The starting design was a helical minibinder of 83 residues, set against a bacterial arsenate reductase with its fourth helix making most of the contacts. All structures here were modelled rather than measured, so every effect on binding is a prediction.

Target sequence: MNVTIYHNPNCGTSRNVLALICHLGIEPQIIEYLQTPPDEATLRGLLHAMNFTLRGLLHAMNFTPRDLLRTNVPPYAALGLDNPAWDDDGLITAMLREPLLTNRPIVVTEKGTKLCRPSETFLDIAPVSLREPFIKEDGGVIEPPTAY

Starting binder: MLHFKKFSSIEEITEELRKQSKISKSPEEFFETAKILLKDQGYSKKSIDYVVKRAKEDYKKKGKIDFEEILEDIDDAKQFFGQ

Structure prediction before any mutation:
Amino acid sequence: MNVTIYHNPNCGTSRNVLALICHLGIEPQIIEYLQTPPDEATLRGLLHAMNFTLRGLLHAMNFTPRDLLRTNVPPYAALGLDNPAWDDDGLITAMLREPLLTNRPIVVTEKGTKLCRPSETFLDIAPVSLREPFIKEDGGVIEPPTAY
Amino acid sequence: MLHFKKFSSIEEITEELRKQSKISKSPEEFFETAKILLKDQGYSKKSIDYVVKRAKEDYKKKGKIDFEEILEDIDDAKQFFGQ
């Protein structure tokens, strides 16, 4: 099973998702995107892929570059990215220059591409089902779905 | 006077915050306890203010305390403010 995680090891949500992937018995490809940033083609491809879902009724999601921004980091304020005049191409350029702006973790599976925040939303694109409860670093518990 | 032992990880700090949230009489009491706990862990005032401000904002939006976000904000404060 091919799973790729764009990971920040200094981020609790990113660590929880990586641990959850491993808990399912999957060995993911790990990309530490702050050290090995995606190029423009890769970032645009990820953003495009986030607009589709494989679960339930297929509706195009309105996931934009602005939805991928971290708003609580110093470059966001420094560049004035809260200004709605910034277009998508400008926001993408900002993320390419300042990878800290890119929210995490982004996970790619055969079922889709998703910004997995909160961490349990990884299960929406997980290639296998959760069978045992998983305990997050904060002590929160992700329960397997109830079968009927 | 309320004091907390040194914990060895962010996970233990967050677990203790979760315990304190269960015995606090109000969100306001919890946020004051969180300041004390983080101070006892050696966090700077700038880091504490950042974490608590964001926890209050999250509580205002969600009506509950989000401990995954608190853990992440502690991580972020360490990076932004040189902990």
């Amino acid at each position: 099973m091919n799973v790729t995680i764009y990971h920040n090891p200094n981020c609790g949500t990113s660590r929880n998702v990586l641990a959850l992937i491993c808990h399912l018995g999957i060995e993911p490809q790990i990309i530490e995107y702050l050290q090995t940033p995606p190029d423009e083609a890769t970032l645009r491809g990820l953003l495009h892929a986030m607009n589709f879902t494989l679960r339930g009724l297929l509706h195009a999601m309105n996931f934009t570059p602005r939805d991928l921004l971290r708003t609580n980091v110093p470059p966001y304020a420094a560049l004035g990215l809260d200004n709605p005049a910034w277009d998508d191409d400008g926001l993408i350029t900002a993320m390419l220059r300042e990878p800290l702006l890119t929210n995490r973790p982004i996970v790619v599976t055969e079922k889709g591409t998703k910004l997995c925040r909160p961490s349990e939303t990884f299960l929406d694109i997980a290639p296998v089902s959760l069978r045992e409860p998983f305990i997050k670093e904060d002590g929160g518990v992700i329960e397997p779905p109830t079968a009927y | 006077m309320l004091h907390f032992k040194k914990f060895s990880s962010i996970e233990e700090i967050t677990e203790e915050l979760r315990k304190q949230s269960k015995i606090s009489k109000s969100p306001e009491e919890f946020f004051e306890t969180a300041k004390i706990l983080l101070k006892d862990q050696g966090y700077s005032k700038k880091s504490i203010d950042y974490v608590v401000k964001r926890a209050k904002e999250d509580y205002k939006k969600k009506g509950k305390i989000d401990f995954e976000e608190i853990l992440e904000d502690i991580d972020d404060a360490k990076q932004f403010f040189g902990q």

Along helix 4, the binder's acidic E69, E72, D75 and D76 faced the target's arginines R15, R70, R104 and R117, around the place where a target loop entered a helix at G12 and T13. Binder E68 reached target N16, S119 and K136, while binder F80 rested on target V73 and P74. On one flank, helix 1 joined binder F67 and L71 against the target loop carrying E137 and D138. On the other, Y50 and R54 of helix 3 met target N72.

The first candidate changed the binder by F80->Y, and what followed for predicted binding was impairment. Phenylalanine had offered a nonpolar ring to target V73 and P74, and with tyrosine the binder could not be placed reliably. A hydroxyl may be costly to bury against such a patch, although no dependable structure was available to support that reading.

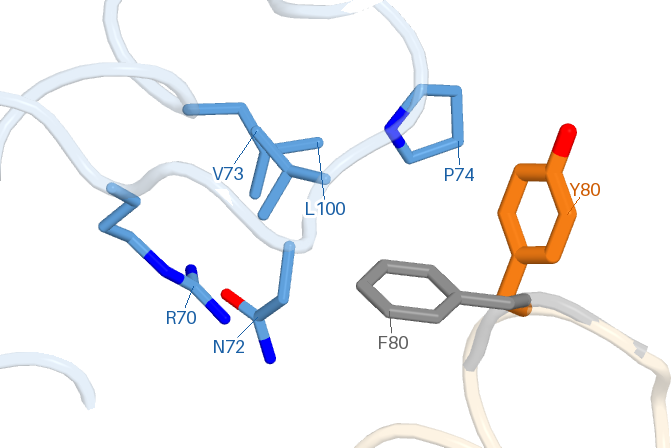
F80->Y is laid onto the earlier design's pose, with the old side chain in gray, the new one in orange, and target residues including V73, P74 and L100 in blue. Each close-up shows one of several predicted models, with close polar atoms joined by dashes; the text follows the consensus of the predictions, so the two can differ.

Due to E72->D, the modelled interaction was greatly reinforced. The helix 4 glutamate had touched target C11, hydrogen-bonded to T13 and formed salt bridges with R104 and R117. Aspartate, one methylene shorter, kept those polar contacts and added hydrogen bonds to the backbone of target G12 and T13. The first turn of a helix exposes amide groups that welcome a carboxylate, and the shorter side chain probably sat at the distance they required. Binder T14 also gained a bond to the backbone of target E137. This candidate became the reference, the design on which further mutations were made and judged.

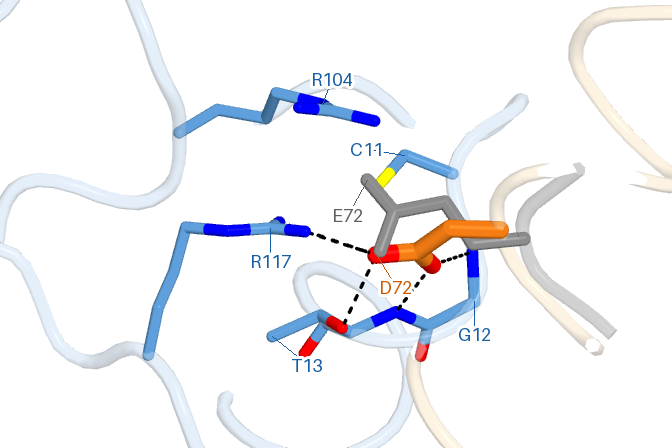
E72->D is shown with target C11, G12, T13, R104 and R117.

The E68->Q substitution sharply reduced predicted affinity for the target. Glutamate had hydrogen-bonded to target N16 and S119 and paired with K136. Glutamine retained only the N16 bond from that network and lay against target D138. Although the target's acidic E120 and D138 were close, the charge at binder position 68 apparently earned more than it cost in repulsion.

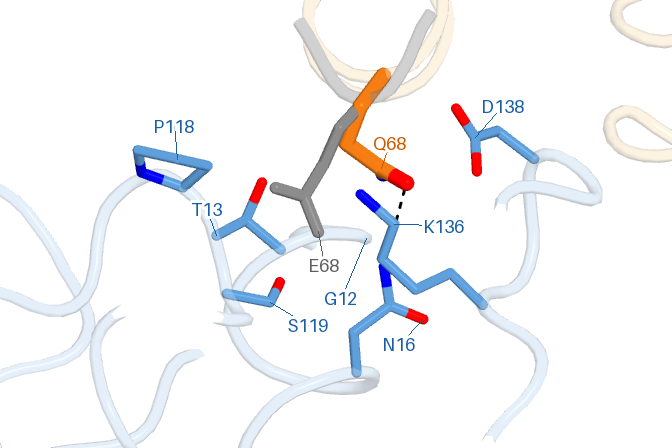
E68->Q is shown with target N16, S119, K136 and D138.

In a phrase, the prediction for D72->I was far worse. Aspartate had engaged both the target's G12 and T13 backbone and its R104 and R117, whereas the isoleucine candidate yielded no trustworthy binding geometry. A branched hydrocarbon can neither accept hydrogen bonds nor balance charge, which presumably made it a poor occupant of this polar site.

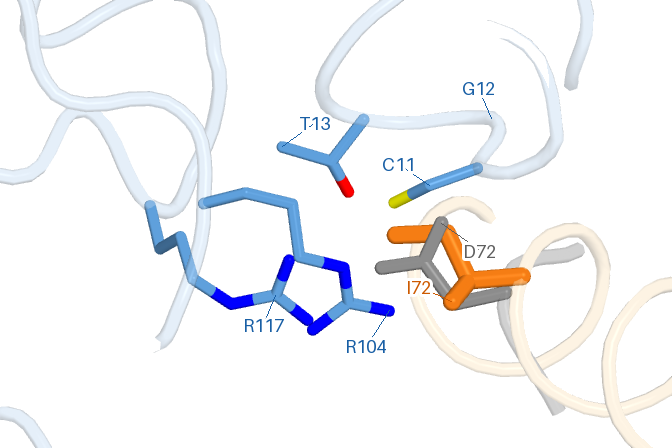
D72->I is overlaid on the earlier pose beside target G12, T13, R104 and R117.

Computationally, the binder carrying E68->Y bound very unfavorably compared with the reference. Its position on the target was too uncertain for new contacts to be read. A bulky, uncharged ring was unlikely to reproduce glutamate's links to target N16, S119 and K136.

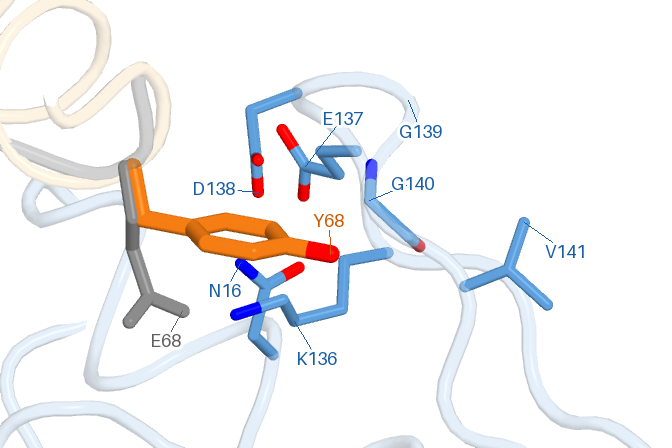
E68->Y is overlaid on the earlier pose near target N16, K136, E137 and D138.

The binder was next changed by E69->Y, with no net effect on predicted binding. The helix 4 glutamate had formed a salt bridge with target R117, while tyrosine found no lasting partner. Binder D72 also lost its bridge to target R104, and binder F80 gained contact with target N72. The pairing at position 69 appeared dispensable, but the mutation offered no advantage and was not kept.

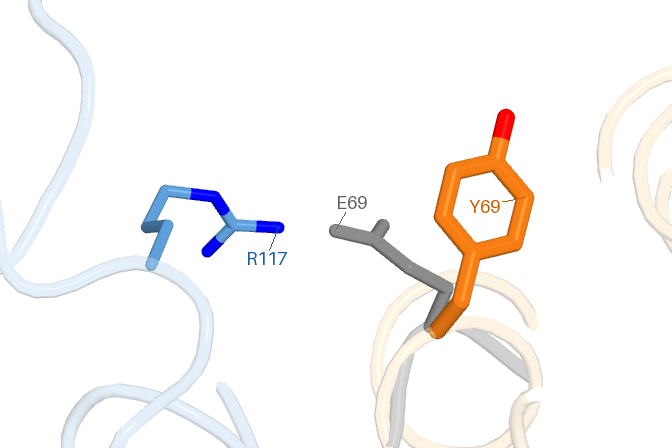
E69->Y is shown with target R117.

Due to D72->Q, D76->N and F80->W together, the computed interaction was severely undermined. In the reference, binder D72 had held the start of the target helix, D76 had bridged target R70 and R104, and F80 had covered target V73 and P74. No reliable arrangement emerged for the candidate. Removing two charges, lengthening residue 72 and enlarging the ring could each have contributed.

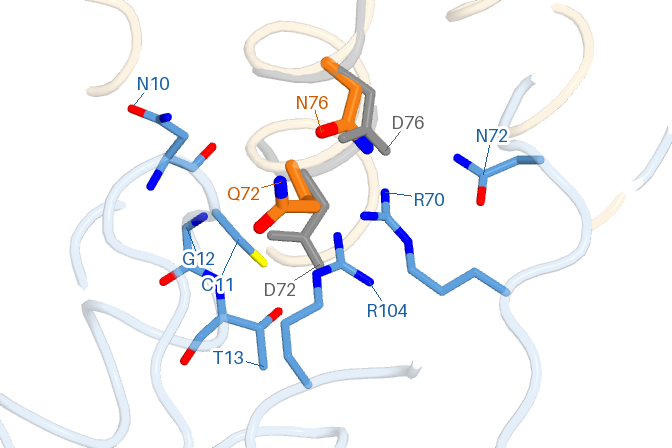
D72->Q and D76->N are overlaid on the earlier pose among target G12, T13, R70, N72 and R104.

The I10->H substitution was neutral with respect to predicted affinity. This helix 1 isoleucine had only grazed target R15 and E137, and histidine made no persistent contact. The bond from binder T14 to the target E137 backbone disappeared without evident cost. Position 10 seemed peripheral, and the reference stood.

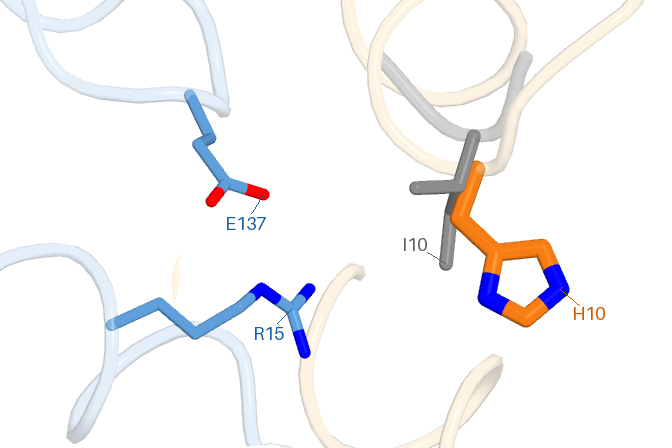
I10->H is shown with target R15 and E137.

Summed up in a word, the prediction for R54->N, L71->Q and D72->N was worse. Binder residue 54 still lay against target N72. The new asparagine at binder position 72 preserved the hydrogen bonds to target G12 and T13 but lost the arginine salt bridges. Glutamine at 71 gave up leucine's contact with target G12 and hydrogen-bonded to E137. Lost charge or lost nonpolar packing might have explained the decline, and this candidate could not separate them.

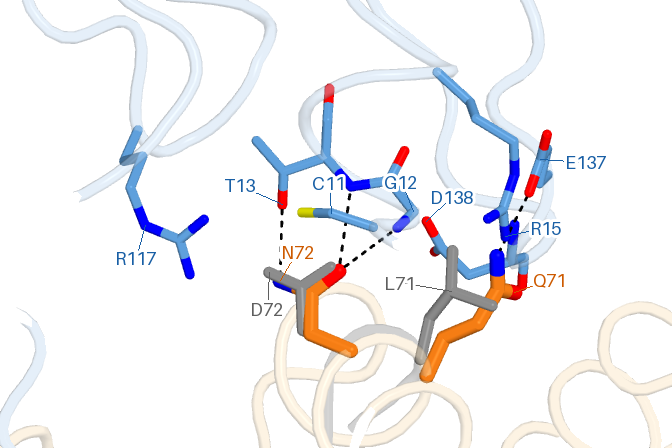
D72->N and L71->Q are shown with target G12, T13, R117, E137 and D138.

Computationally, the binder carrying R54->N, D72->N and D75->E bound comparably to the reference, which was retained. Binder residue 72 again kept its hydrogen bonds without its salt bridges, while residue 54 gained a hydrogen bond to target N72. The longer acid at 75 left target N10 but still reached the target's G12 backbone and R15. Charge at 72 was therefore not essential in this setting, which cast suspicion on L71->Q in the preceding candidate, although compensation here remained possible.

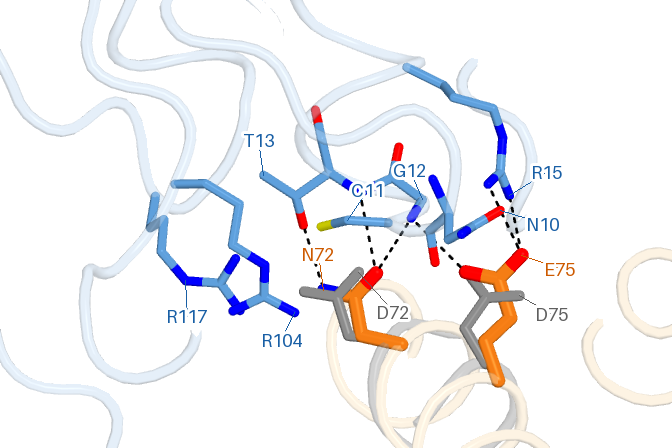
D72->N and D75->E are shown with target N10, G12, T13, R15, R104 and R117.

When the binder was changed by E15->R, what followed for predicted binding was enhancement. The helix 1 glutamate had had no stable partner. Arginine reached the target loop, hydrogen-bonding to the backbone of K136 and E137 and resting against G139, although binder T14 lost its bond to that loop. A long, positive hydrogen-bond donor plausibly suited the carbonyls of this acidic stretch. The candidate became the reference, now carrying E72->D and E15->R.

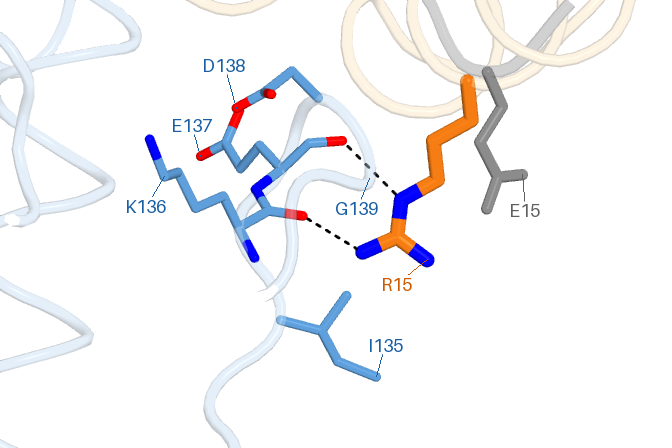
E15->R is shown with target K136, E137, D138 and G139.

With Y50->F, R54->N and D72->N, the modelled strength of the interaction was essentially undisturbed. Removing the tyrosine hydroxyl removed a hydrogen bond to target N72, which both helix 3 positions now merely brushed. Asparagine at binder position 72 once more held target G12 and T13 without salt bridges, suggesting that length and hydrogen bonding mattered more there than charge. This set was not adopted.

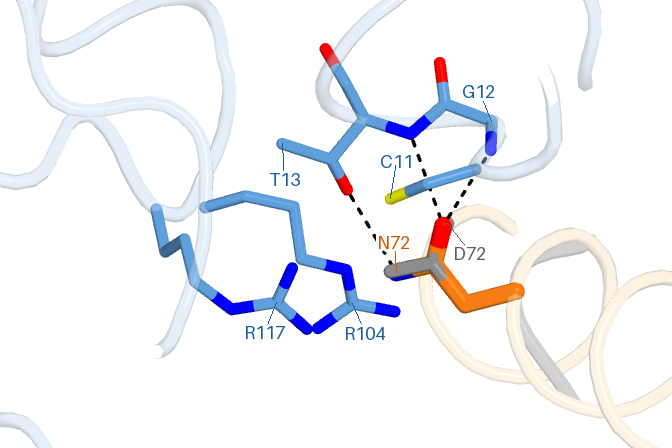
D72->N is shown with target C11, G12, T13, R104 and R117.

The E68->A substitution reduced predicted affinity for the target. Alanine was too short to reach target N16, S119 or K136 and scarcely met D138, which also lost contact with binder L71. The penalty was milder than those seen earlier with glutamine and tyrosine, perhaps because a small residue left the site empty without imposing a mismatched group.

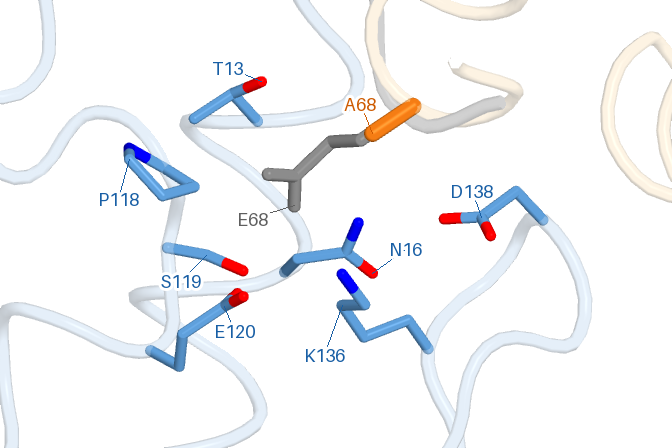
E68->A is shown with target T13, N16, S119, K136 and D138.

Put briefly, the computed verdict on L71->F was much worse. Leucine had fitted against target G12 and D138. Phenylalanine touched these and also target R15 and E137, but its neighbours lost ground: binder F67 left target D138, and binder D75 lost target N10 and its bond to the G12 backbone. The ring probably crowded helix 4 out of register, so that more contact at one position meant a poorer fit overall.

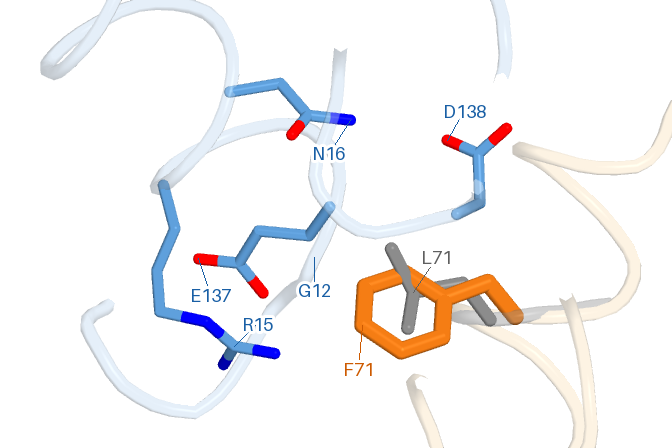
L71->F is shown with target G12, R15, E137 and D138.

Computationally, the binder carrying E11->P, R54->N and D73->H bound favorably compared with the reference. Proline in helix 1 kept contact with target E137 while removing the negative charge that glutamate had held beside it. Binder residue 54 loosened its contact with target N72, and residue 73 only skimmed that residue before and after. Binder Y50 gained a bond to the backbone of target N72, while binder D76 lost its bond to the same residue. Relief of repulsion was a plausible cause, but no mutation was tested alone. All three passed into the new reference.

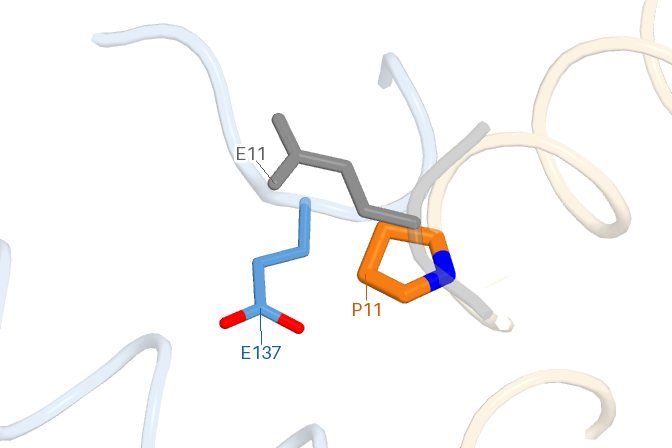
E11->P is shown with target E137.

Changing the binder by L37->V had no net effect on predicted binding. Neither side chain at this helix 2 position made sustained contact with the target, and leucine was retained.

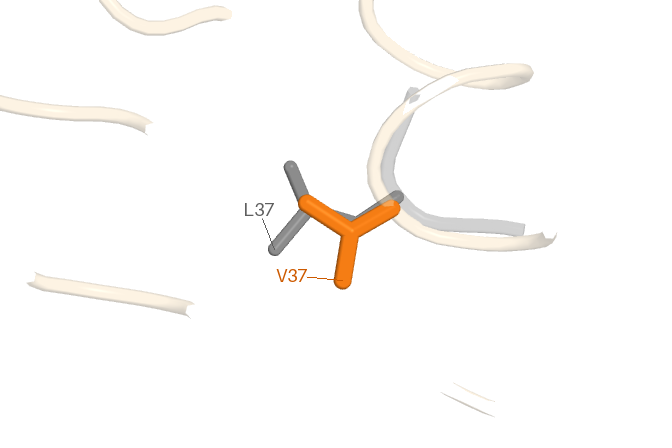
L37->V is shown with no target residue near enough to be drawn.

Due to Y50->I, F67->Q and E68->K, the predicted interaction was heavily undermined. Isoleucine lost tyrosine's hydrogen bonds to target N72, while binder residue 67 remained at the fringe of target D138. Lysine at 68 found a salt bridge with target E120, but abandoned N16 and S119 and placed its charge near the target's K136. Harm from this reversal would fit the other results at position 68, though the accompanying mutations may have shared the blame.

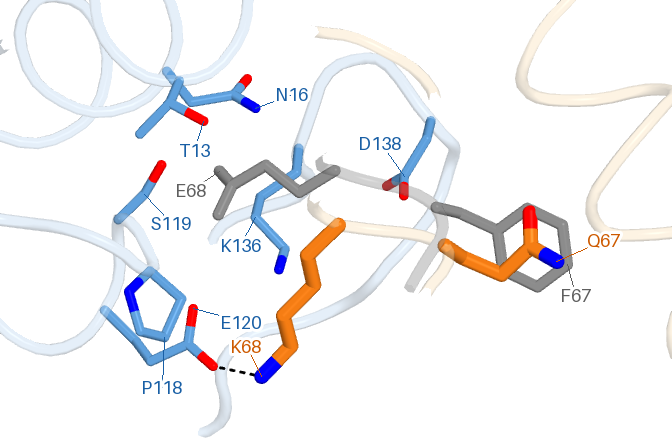
E68->K and F67->Q are shown with target N16, P118, S119, E120, K136 and D138.

The best design of the series combined E11->P, E15->R, R54->N, E72->D and D73->H. It was predicted to bind far better than the starting design, and its interface was modelled with confidence.

Final binder: MLHFKKFSSIPEITRELRKQSKISKSPEEFFETAKILLKDQGYSKKSIDYVVKNAKEDYKKKGKIDFEEILDHIDDAKQFFGQ

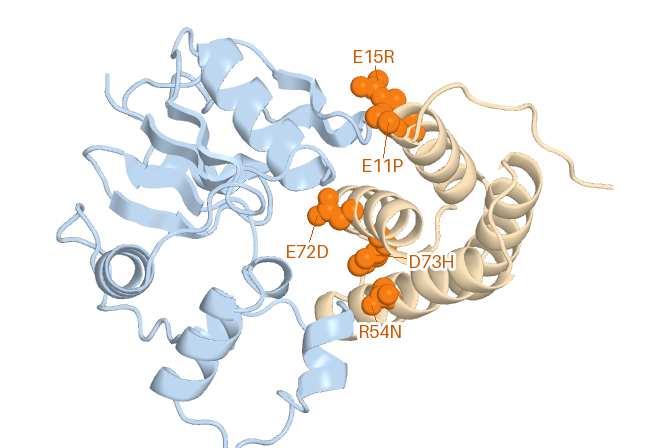
The final complex is shown with the target in pale blue, the binder in pale orange, and side chains that differ from the start as orange spheres.

Overall, the predictions favored a binder anchored by closely fitted side chains on helix 4. Position 72 called for a short hydrogen-bond acceptor against the backbone of target G12 and T13: aspartate far surpassed glutamate, and asparagine was tolerated in some combinations. Position 68 called for glutamate to join target N16, S119 and K136. Leucine at 71 and phenylalanine at 80 were the preferred nonpolar contacts, and the acids retained at 75 and 76 faced target R15 and R70. On helix 1, the models favored arginine at 15 for the target's K136 and E137 backbone, and possibly an uncharged residue at 11. Binder positions 10, 37 and 69 tolerated the changes tried. The predictions argued against replacing the acid at 68, placing a long or hydrophobic residue at 72, forcing an aromatic ring into 71, or adding a hydroxyl at 80.